# Side-chain changes in a minibinder against an insect chitin-binding domain protein

The target was a chitin-binding type-2 domain-containing protein from Neoptera, of which the sequence used may be only a part. Its site spanned strands, loops and short helical segments, and was faced by a helical minibinder of 78 residues. All structures and outcomes described here were predicted by computation, and none was measured in an experiment.

Target sequence: MNSFIALFAIISCGVAQNFKCPEKNGFYPDLVQCDLYYHCVNGEAEEKLCPDGLLFDDGNPSHERCDTSVNVDCGDRTELQEPKATKGCPRANGFFRHPDEEVCDKFVNCIDGVPNEMPCPPSLVYDDAASSCTWAVDSVRKCTTTKRDSLDDGFSCPEGEVMGPNGRTLPHPTFAHPDDCQKFYICRNGVTPQHGSCADNQVYNEETFQCDEPENVPGCENWFDEDKKKP

Starting binder sequence: QFIDLSEVEFRLSLEDLKELVEELRKLRDSPDPDDIDAEELQKKFKKYFGENFDWEEFKIYLPFYAKAFEKILERRLQ

Computed backbone of the complex, before any changes:
Amino acid sequence: MNSFIALFAIISCGVAQNFKCPEKNGFYPDLVQCDLYYHCVNGEAEEKLCPDGLLFDDGNPSHERCDTSVNVDCGDRTELQEPKATKGCPRANGFFRHPDEEVCDKFVNCIDGVPNEMPCPPSLVYDDAASSCTWAVDSVRKCTTTKRDSLDDGFSCPEGEVMGPNGRTLPHPTFAHPDDCQKFYICRNGVTPQHGSCADNQVYNEETFQCDEPENVPGCENWFDEDKKKP
Amino acid sequence: QFIDLSEVEFRLSLEDLKELVEELRKLRDSPDPDDIDAEELQKKFKKYFGENFDWEEFKIYLPFYAKAFEKILERRLQ
């Protein structure tokens, strides 16, 4: 028994056959492999492996949780099991880039090797470096469109990036409405126009790209003063 | 329909945004996400997202919303 077990231990010396439970009961991460963990019962560890593409969440020892990479920080646990790829899924489970490189607002959710196309929430693009739908300006992925829709009043989003007060590109630039101090336009991802409106008693400040008190916005100081709107 | 993050960004004060980010972190880190009281959460999130907030739809994309609002907060604090 001992010699035979020692032979397998020598062959698999990195497996850590003698994992030491930190507490008598609980679920604990492997030191090196992010999708590998241990179930401790009365101080005895049983090695467990997440389904391919899922990672062990070590945030709570009372919970056996394998989850997508967006929810799990592997930290120093850099190793993973061998991928069990299928057509359309680089791993059996997880979030992946849409196969059409020009489609940035959708991703593929793989479940047990089956690809499922899903949309990102509006205003977000899928970035596989983050394994997440994220803001286009925060993504290393550049998604460009030349199509510029128009609103019912004829507004279309201008071409080019808009720089905010700190010199950073605005993800959803805004523009003053020509006829109404309380209104503005929103350009989602720089290309998709929307109507916007400030709350009651506020006007749009194009210097700060925010709604503000009328007294702070030149030309809109008296916007809500009914007597002053009469010539 | 989905929450339009670009519109919500302009409505939220910095104080509301800080509260929302904290609440989203609690939801993401909840030990039992399926036991969350949907009615209580609908009432709590109404001030951020309005009357049409739907937890079951929001829950599907919770990690993406949480990261997106964290980025909005980061940008405002700069």

Each trial altered the current lead, initially the starting design, and was compared with it.

## Helix 1 and the middle of helix 4

Trial 1 made F10A in binder helix 1, where Phe10 packed against target Thr174 and Phe184. The change was predicted to be neutral and was not kept. Alanine still touched Phe184 and formed a backbone hydrogen bond with target Cys211. New contacts elsewhere, including binder Glu7 against target Ile186, may have offset the missing ring.

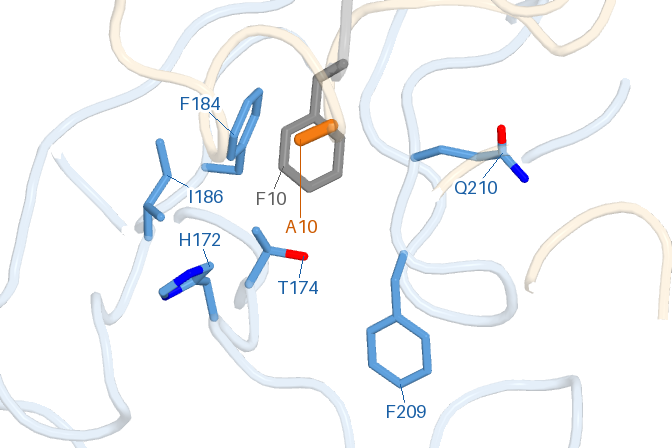
F10A near target Thr174 and Phe184, with the old side chain in gray, the new one in orange and target residues in blue. The close-ups each come from a single predicted structure, whose polar contacts are dashed; a bond that most other predictions lack is treated as absent in the text.

In trial 2, F64W replaced a helix 4 ring that sat among target Val70, Phe95, Phe107, Ser132 and Cys133. The variant ranked lower. It could not be placed on the target with confidence, perhaps because this largely hydrophobic pocket had no room for an indole.

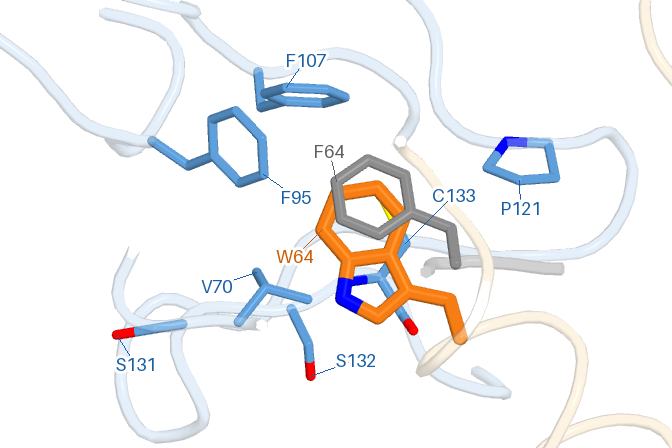
F64W with target Val70, Phe95, Phe107, Ser132 and Cys133.

Trial 3 reversed a charge with E9R, at a glutamate that only grazed target Trp135 and His172. The ranking hardly moved. Arginine lay against Trp135, but binder Ser6 lost its contact with His172, which may have cancelled any gain.

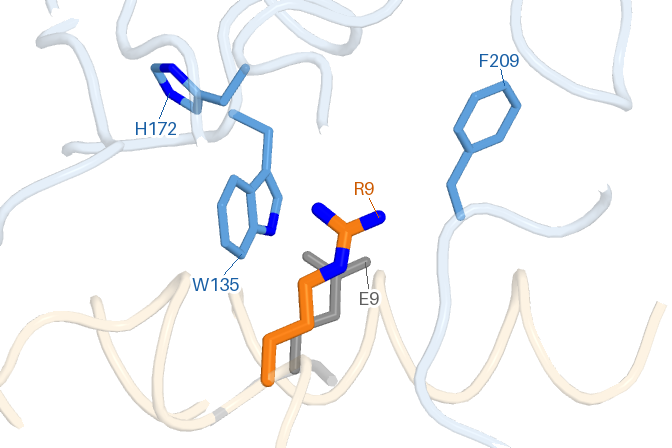
E9R beside target Trp135 and His172.

Trial 4 combined D4Y/F64Y. Binder Asp4 had hydrogen-bonded to target Ser123 and Gln194, while Phe64 occupied the pocket by target Phe95 and Phe107. The pair was predicted to be strongly deleterious, and no reliable binding mode emerged. Burying a hydroxyl at position 64 could have been costly, but its effect could not be separated from that of D4Y.

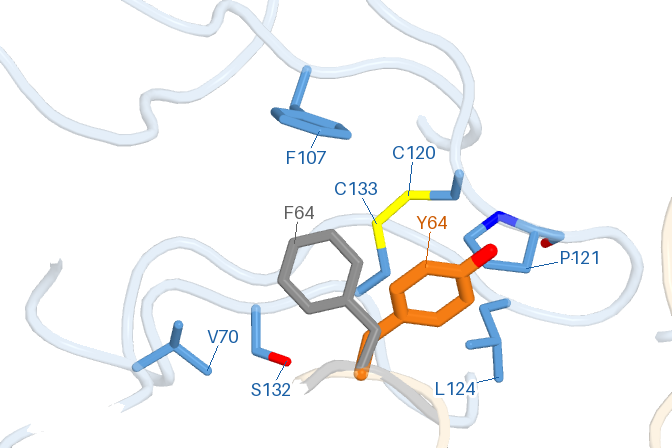
F64Y, laid onto the earlier design's pose, near target Val70, Phe107, Pro121 and Cys133.

## The N-terminal segment and the loop at Pro31

Trial 5 tested I3L at a binder loop residue that just brushed target Pro122. The variant ranked level with the current lead. Leucine made the same marginal contact, so its different branching probably mattered little.

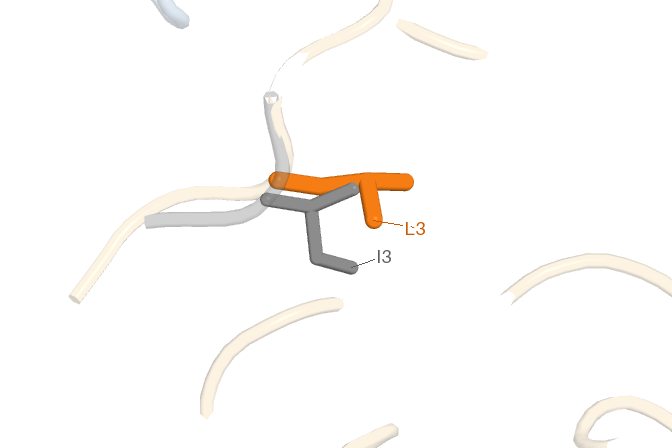
I3L, with no target residue near enough to be drawn.

Trial 6 introduced L5I/S6A at the start of helix 1, where Leu5 rested on target Leu124 and Trp135, and Ser6 on target His172. The modelled interaction was essentially unchanged. Both new residues kept those partners, consistent with conservative replacements of similar size.

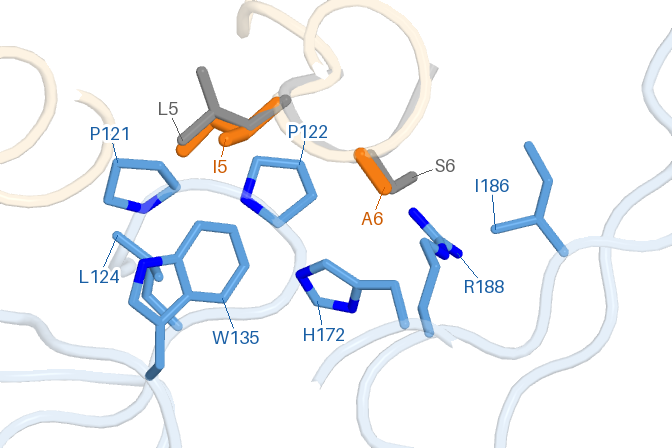
L5I/S6A near target Leu124, Trp135 and His172.

In trial 7, D4H replaced the aspartate bonded to target Ser123 and Gln194. This was predicted to be neutral. Histidine retained only the bond to Gln194, while binder Arg28 gained a backbone hydrogen bond to target Arg65. A negative charge therefore seemed dispensable at position 4.

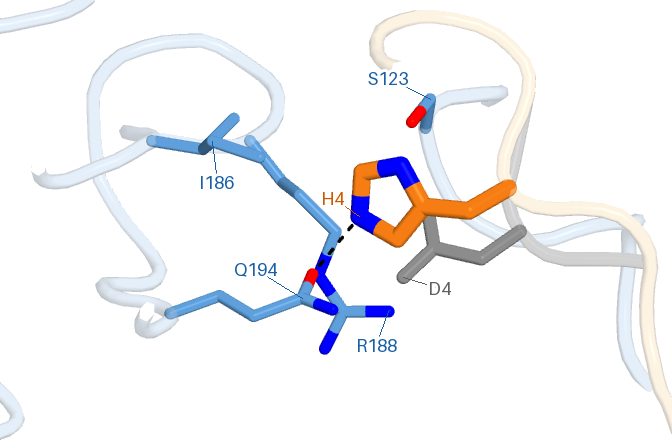
D4H with target Ser123 and Gln194.

Trial 8 made P31Q in a binder loop, where proline packed on target His63 and its backbone hydrogen-bonded to His63 and Arg65. The score did not distinguish the variant from the current lead. Glutamine packed on and bonded to His63 but lost the bond to Arg65, and binder Arg75 reached target Asn166 and Pro171. These gains and losses may have balanced.

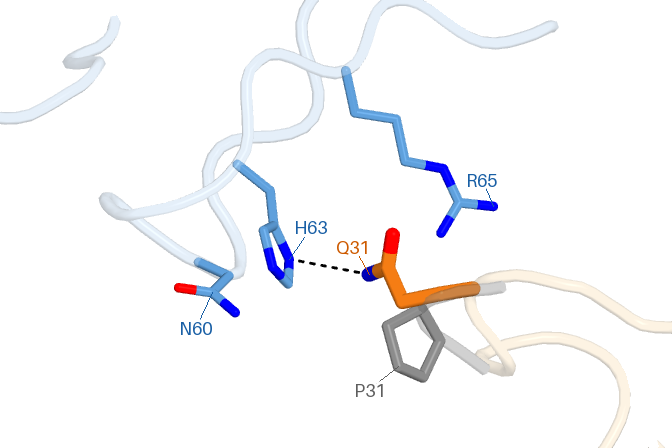
P31Q beside target His63 and Arg65.

Trial 9 shortened binder Ile3, at the fringe of target Pro122, with I3V. The ranking stayed about the same. Valine also skimmed Pro122, suggesting that the deleted carbon had contributed little.

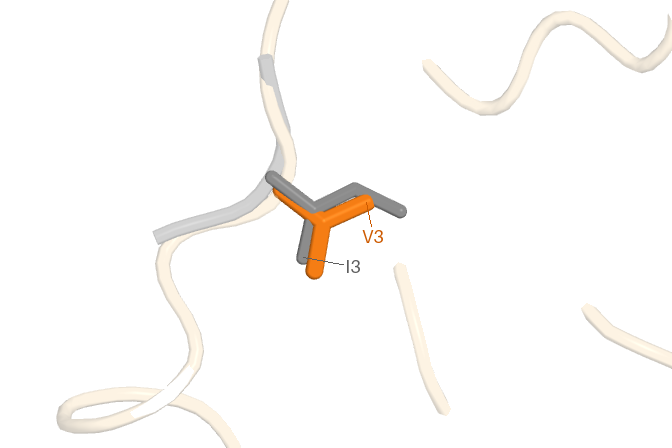
I3V, shown without target residues because none lay close enough.

Trial 10 put a polar group at the same lightly engaged position with I3T. The modelled interaction became neither stronger nor weaker. Threonine remained at the edge of Pro122, and binder Phe10 picked up target Phe209. Position 3 thus appeared indifferent to modest shifts in shape or polarity. The starting design was still the current lead.

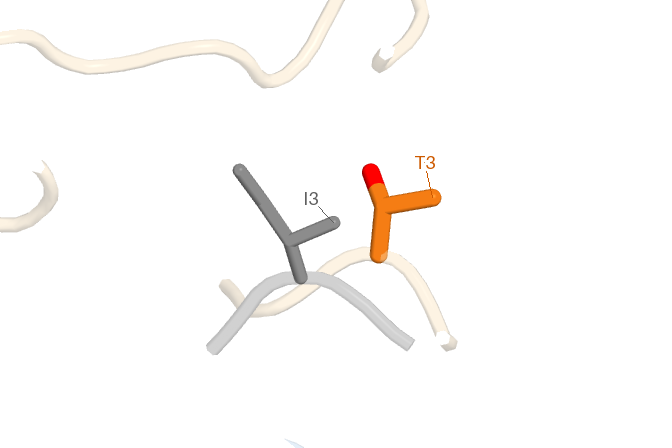
I3T, with no target residue within drawing range.

## Helix 4 over target Phe107 and Met118

Trial 11 introduced Y61W. Binder Tyr61 packed against target Phe107, Met118 and Pro121, and hydrogen-bonded to the backbone of Pro119. The variant was far inferior by the score, and its position on the target was uncertain. Tryptophan may have been too bulky, and it lacked the hydroxyl that presumably made the bond.

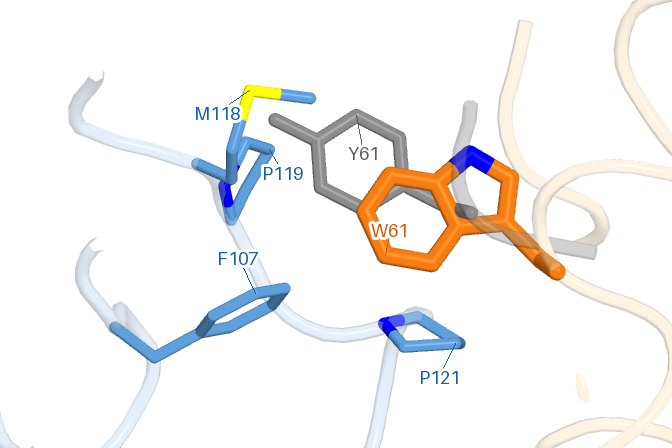
Y61W with target Phe107, Met118, Pro119 and Pro121.

Trial 12 made I60F at the neighbouring binder residue, which had only glancing contact with target Met118. The modelled interaction grew stronger, and this variant became the current lead. Phe60 packed against target Phe95, Phe107 and Met118, and binder Ser6 gained target Ile186. The ring probably covered a hydrophobic patch that isoleucine could not reach.

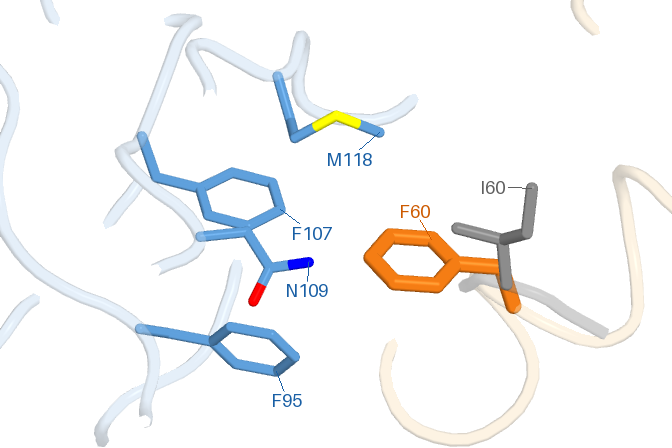
I60F near target Phe95, Phe107, Asn109 and Met118.

In trial 13, F60N exchanged that ring, lying on Phe95, Phe107 and Met118, for a small amide. The variant ranked much lower and was discarded. Asparagine scarcely reached Met118. Binder Phe64 also lost target Val70, and binder Ala68 lost Leu124 and its backbone bond to Trp135, despite new contacts from binder Arg28 and Asp29. A polar group on this nonpolar patch may have unsettled the seating of helix 4.

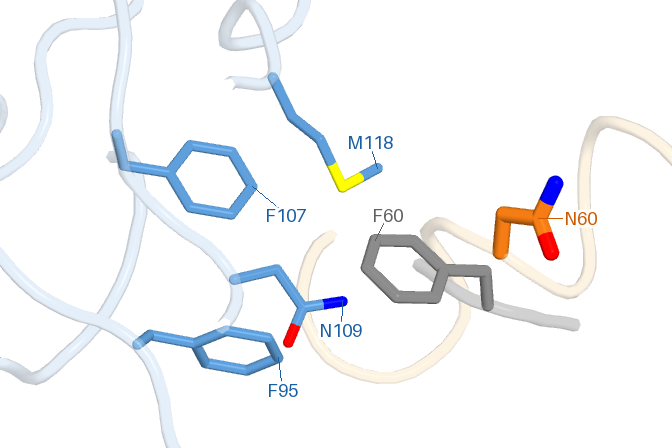
F60N facing target Phe95, Phe107 and Met118.

## Helices 1 and 4 and the intervening loop

Trial 14 combined F10A/K67I. In the current lead, binder Phe10 packed on target Thr174, Phe184 and Phe209 and shared a backbone hydrogen bond with Cys211, while Lys67 grazed target Val70, Ala130 and Ser132. The pair was predicted to be beneficial, and both changes were carried forward. Ala10 kept Phe184 and the backbone bond, Ile67 lightly touched Val70 and Ser132, and binder Arg28 bonded to the backbone of Val70. The contacts did not clearly explain the gain. F10A had been neutral in the starting design, but neither change was tested alone in this background.

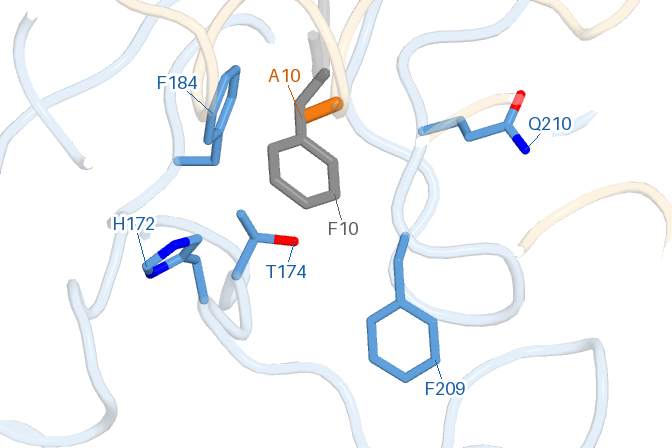
F10A near target Thr174, Phe184 and Phe209.

Trial 15 removed a hydroxyl with Y61F. Binder Tyr61 now lay on target Phe107 and Pro121 and still bonded to the backbone of Pro119. The modelled interaction weakened, so tyrosine was retained. Phenylalanine preserved the packing but not the hydrogen bond, which suggested that the bond mattered, in keeping with the result for tryptophan.

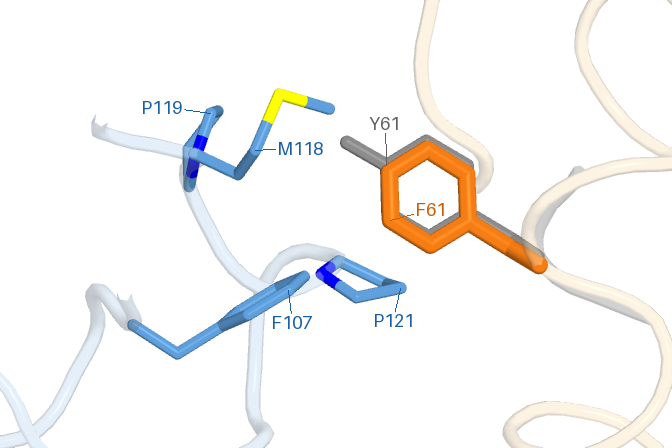
Y61F with target Phe107, Pro119 and Pro121.

Trial 16 paired P31Y/F64V. The backbone of binder Pro31 bonded to target Arg65, and Phe64 filled the pocket of target Val70, Phe95, Phe107, Ser132 and Cys133. A strongly deleterious effect was predicted. Tyr31 made only a faint contact with Arg65, Val64 packed on just Pro121 and Cys133, and binder Phe60 lost target Phe107. An underfilled pocket was a plausible cause, although P31Y could also have contributed.

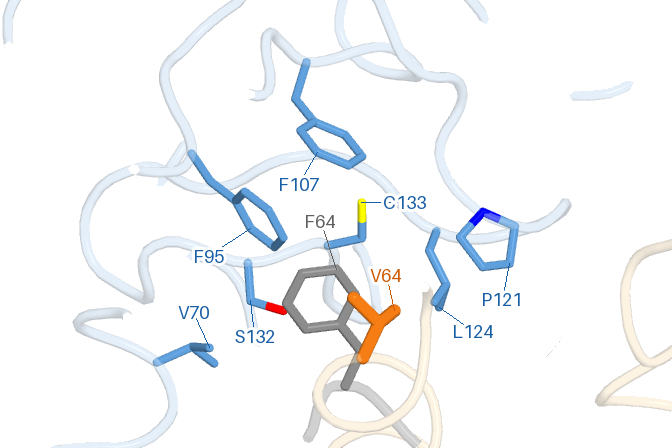
F64V among target Val70, Phe95, Phe107, Pro121 and Cys133.

Trial 17 made L5P at the first residue of helix 1, where leucine packed on target Leu124 and Trp135. The variant was superior by the score and became the current lead. Proline kept both contacts, binder Ser6 gained Trp135, and binder Phe64 gained target Pro121. Proline often suits the first turn of a helix, and may have stiffened this one while preserving nonpolar packing, an advantage that isoleucine would not have offered.

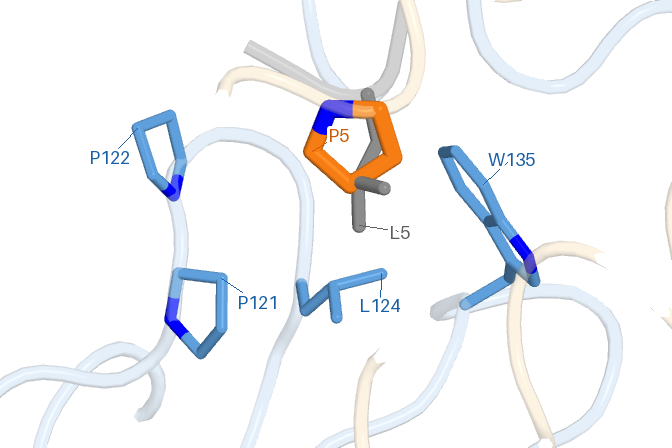
L5P beside target Pro121, Leu124 and Trp135.

## The complex and the preferences of the site

The best design overall came from trial 17 and carried L5P/F10A/I60F/K67I. It ranked far higher than the starting design, and its interface was predicted with confidence.

Final binder sequence: QFIDPSEVEARLSLEDLKELVEELRKLRDSPDPDDIDAEELQKKFKKYFGENFDWEEFKFYLPFYAIAFEKILERRLQ

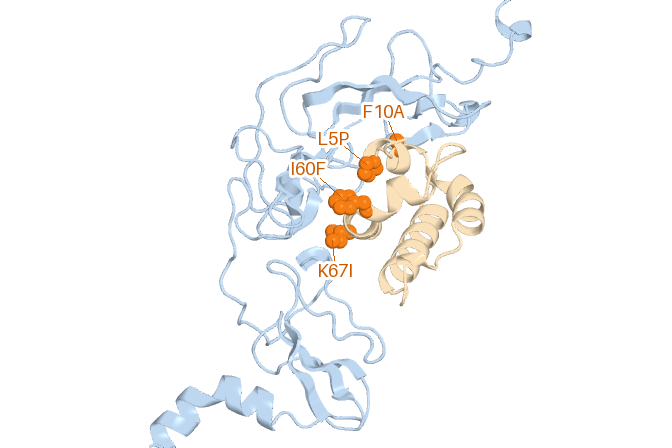
The whole final complex, with the target in pale blue, the binder in pale orange and side chains that differ from the start as orange spheres.

The predictions favored an aromatic core on binder helix 4. Position 60 did best with phenylalanine over target Phe95, Phe107 and Met118. Position 61 preferred tyrosine, which packed on Phe107 and Pro121 while bonding to the backbone of Pro119. Position 64 preferred phenylalanine in the pocket between Val70, Phe95, Phe107 and Cys133.

Around this core, the predictions favored proline at binder position 5 against target Leu124 and Trp135, and Ala10 together with Ile67. Binder Phe2 on the target's Pro119 to Pro122 loop, Ala68 and Ile72 on Trp135, and the salt bridge from Arg75 to target Asp138 also lined the interface, but were never varied. Binder positions 3, 4, 6, 9 and 31 each accepted at least one replacement without predicted gain or loss.

The changes to avoid, by these predictions, were asparagine at position 60, tryptophan at 61 or 64, and removal of the Tyr61 hydroxyl. Tyrosine and valine at 64 were also suspect, although each was tested only alongside another change.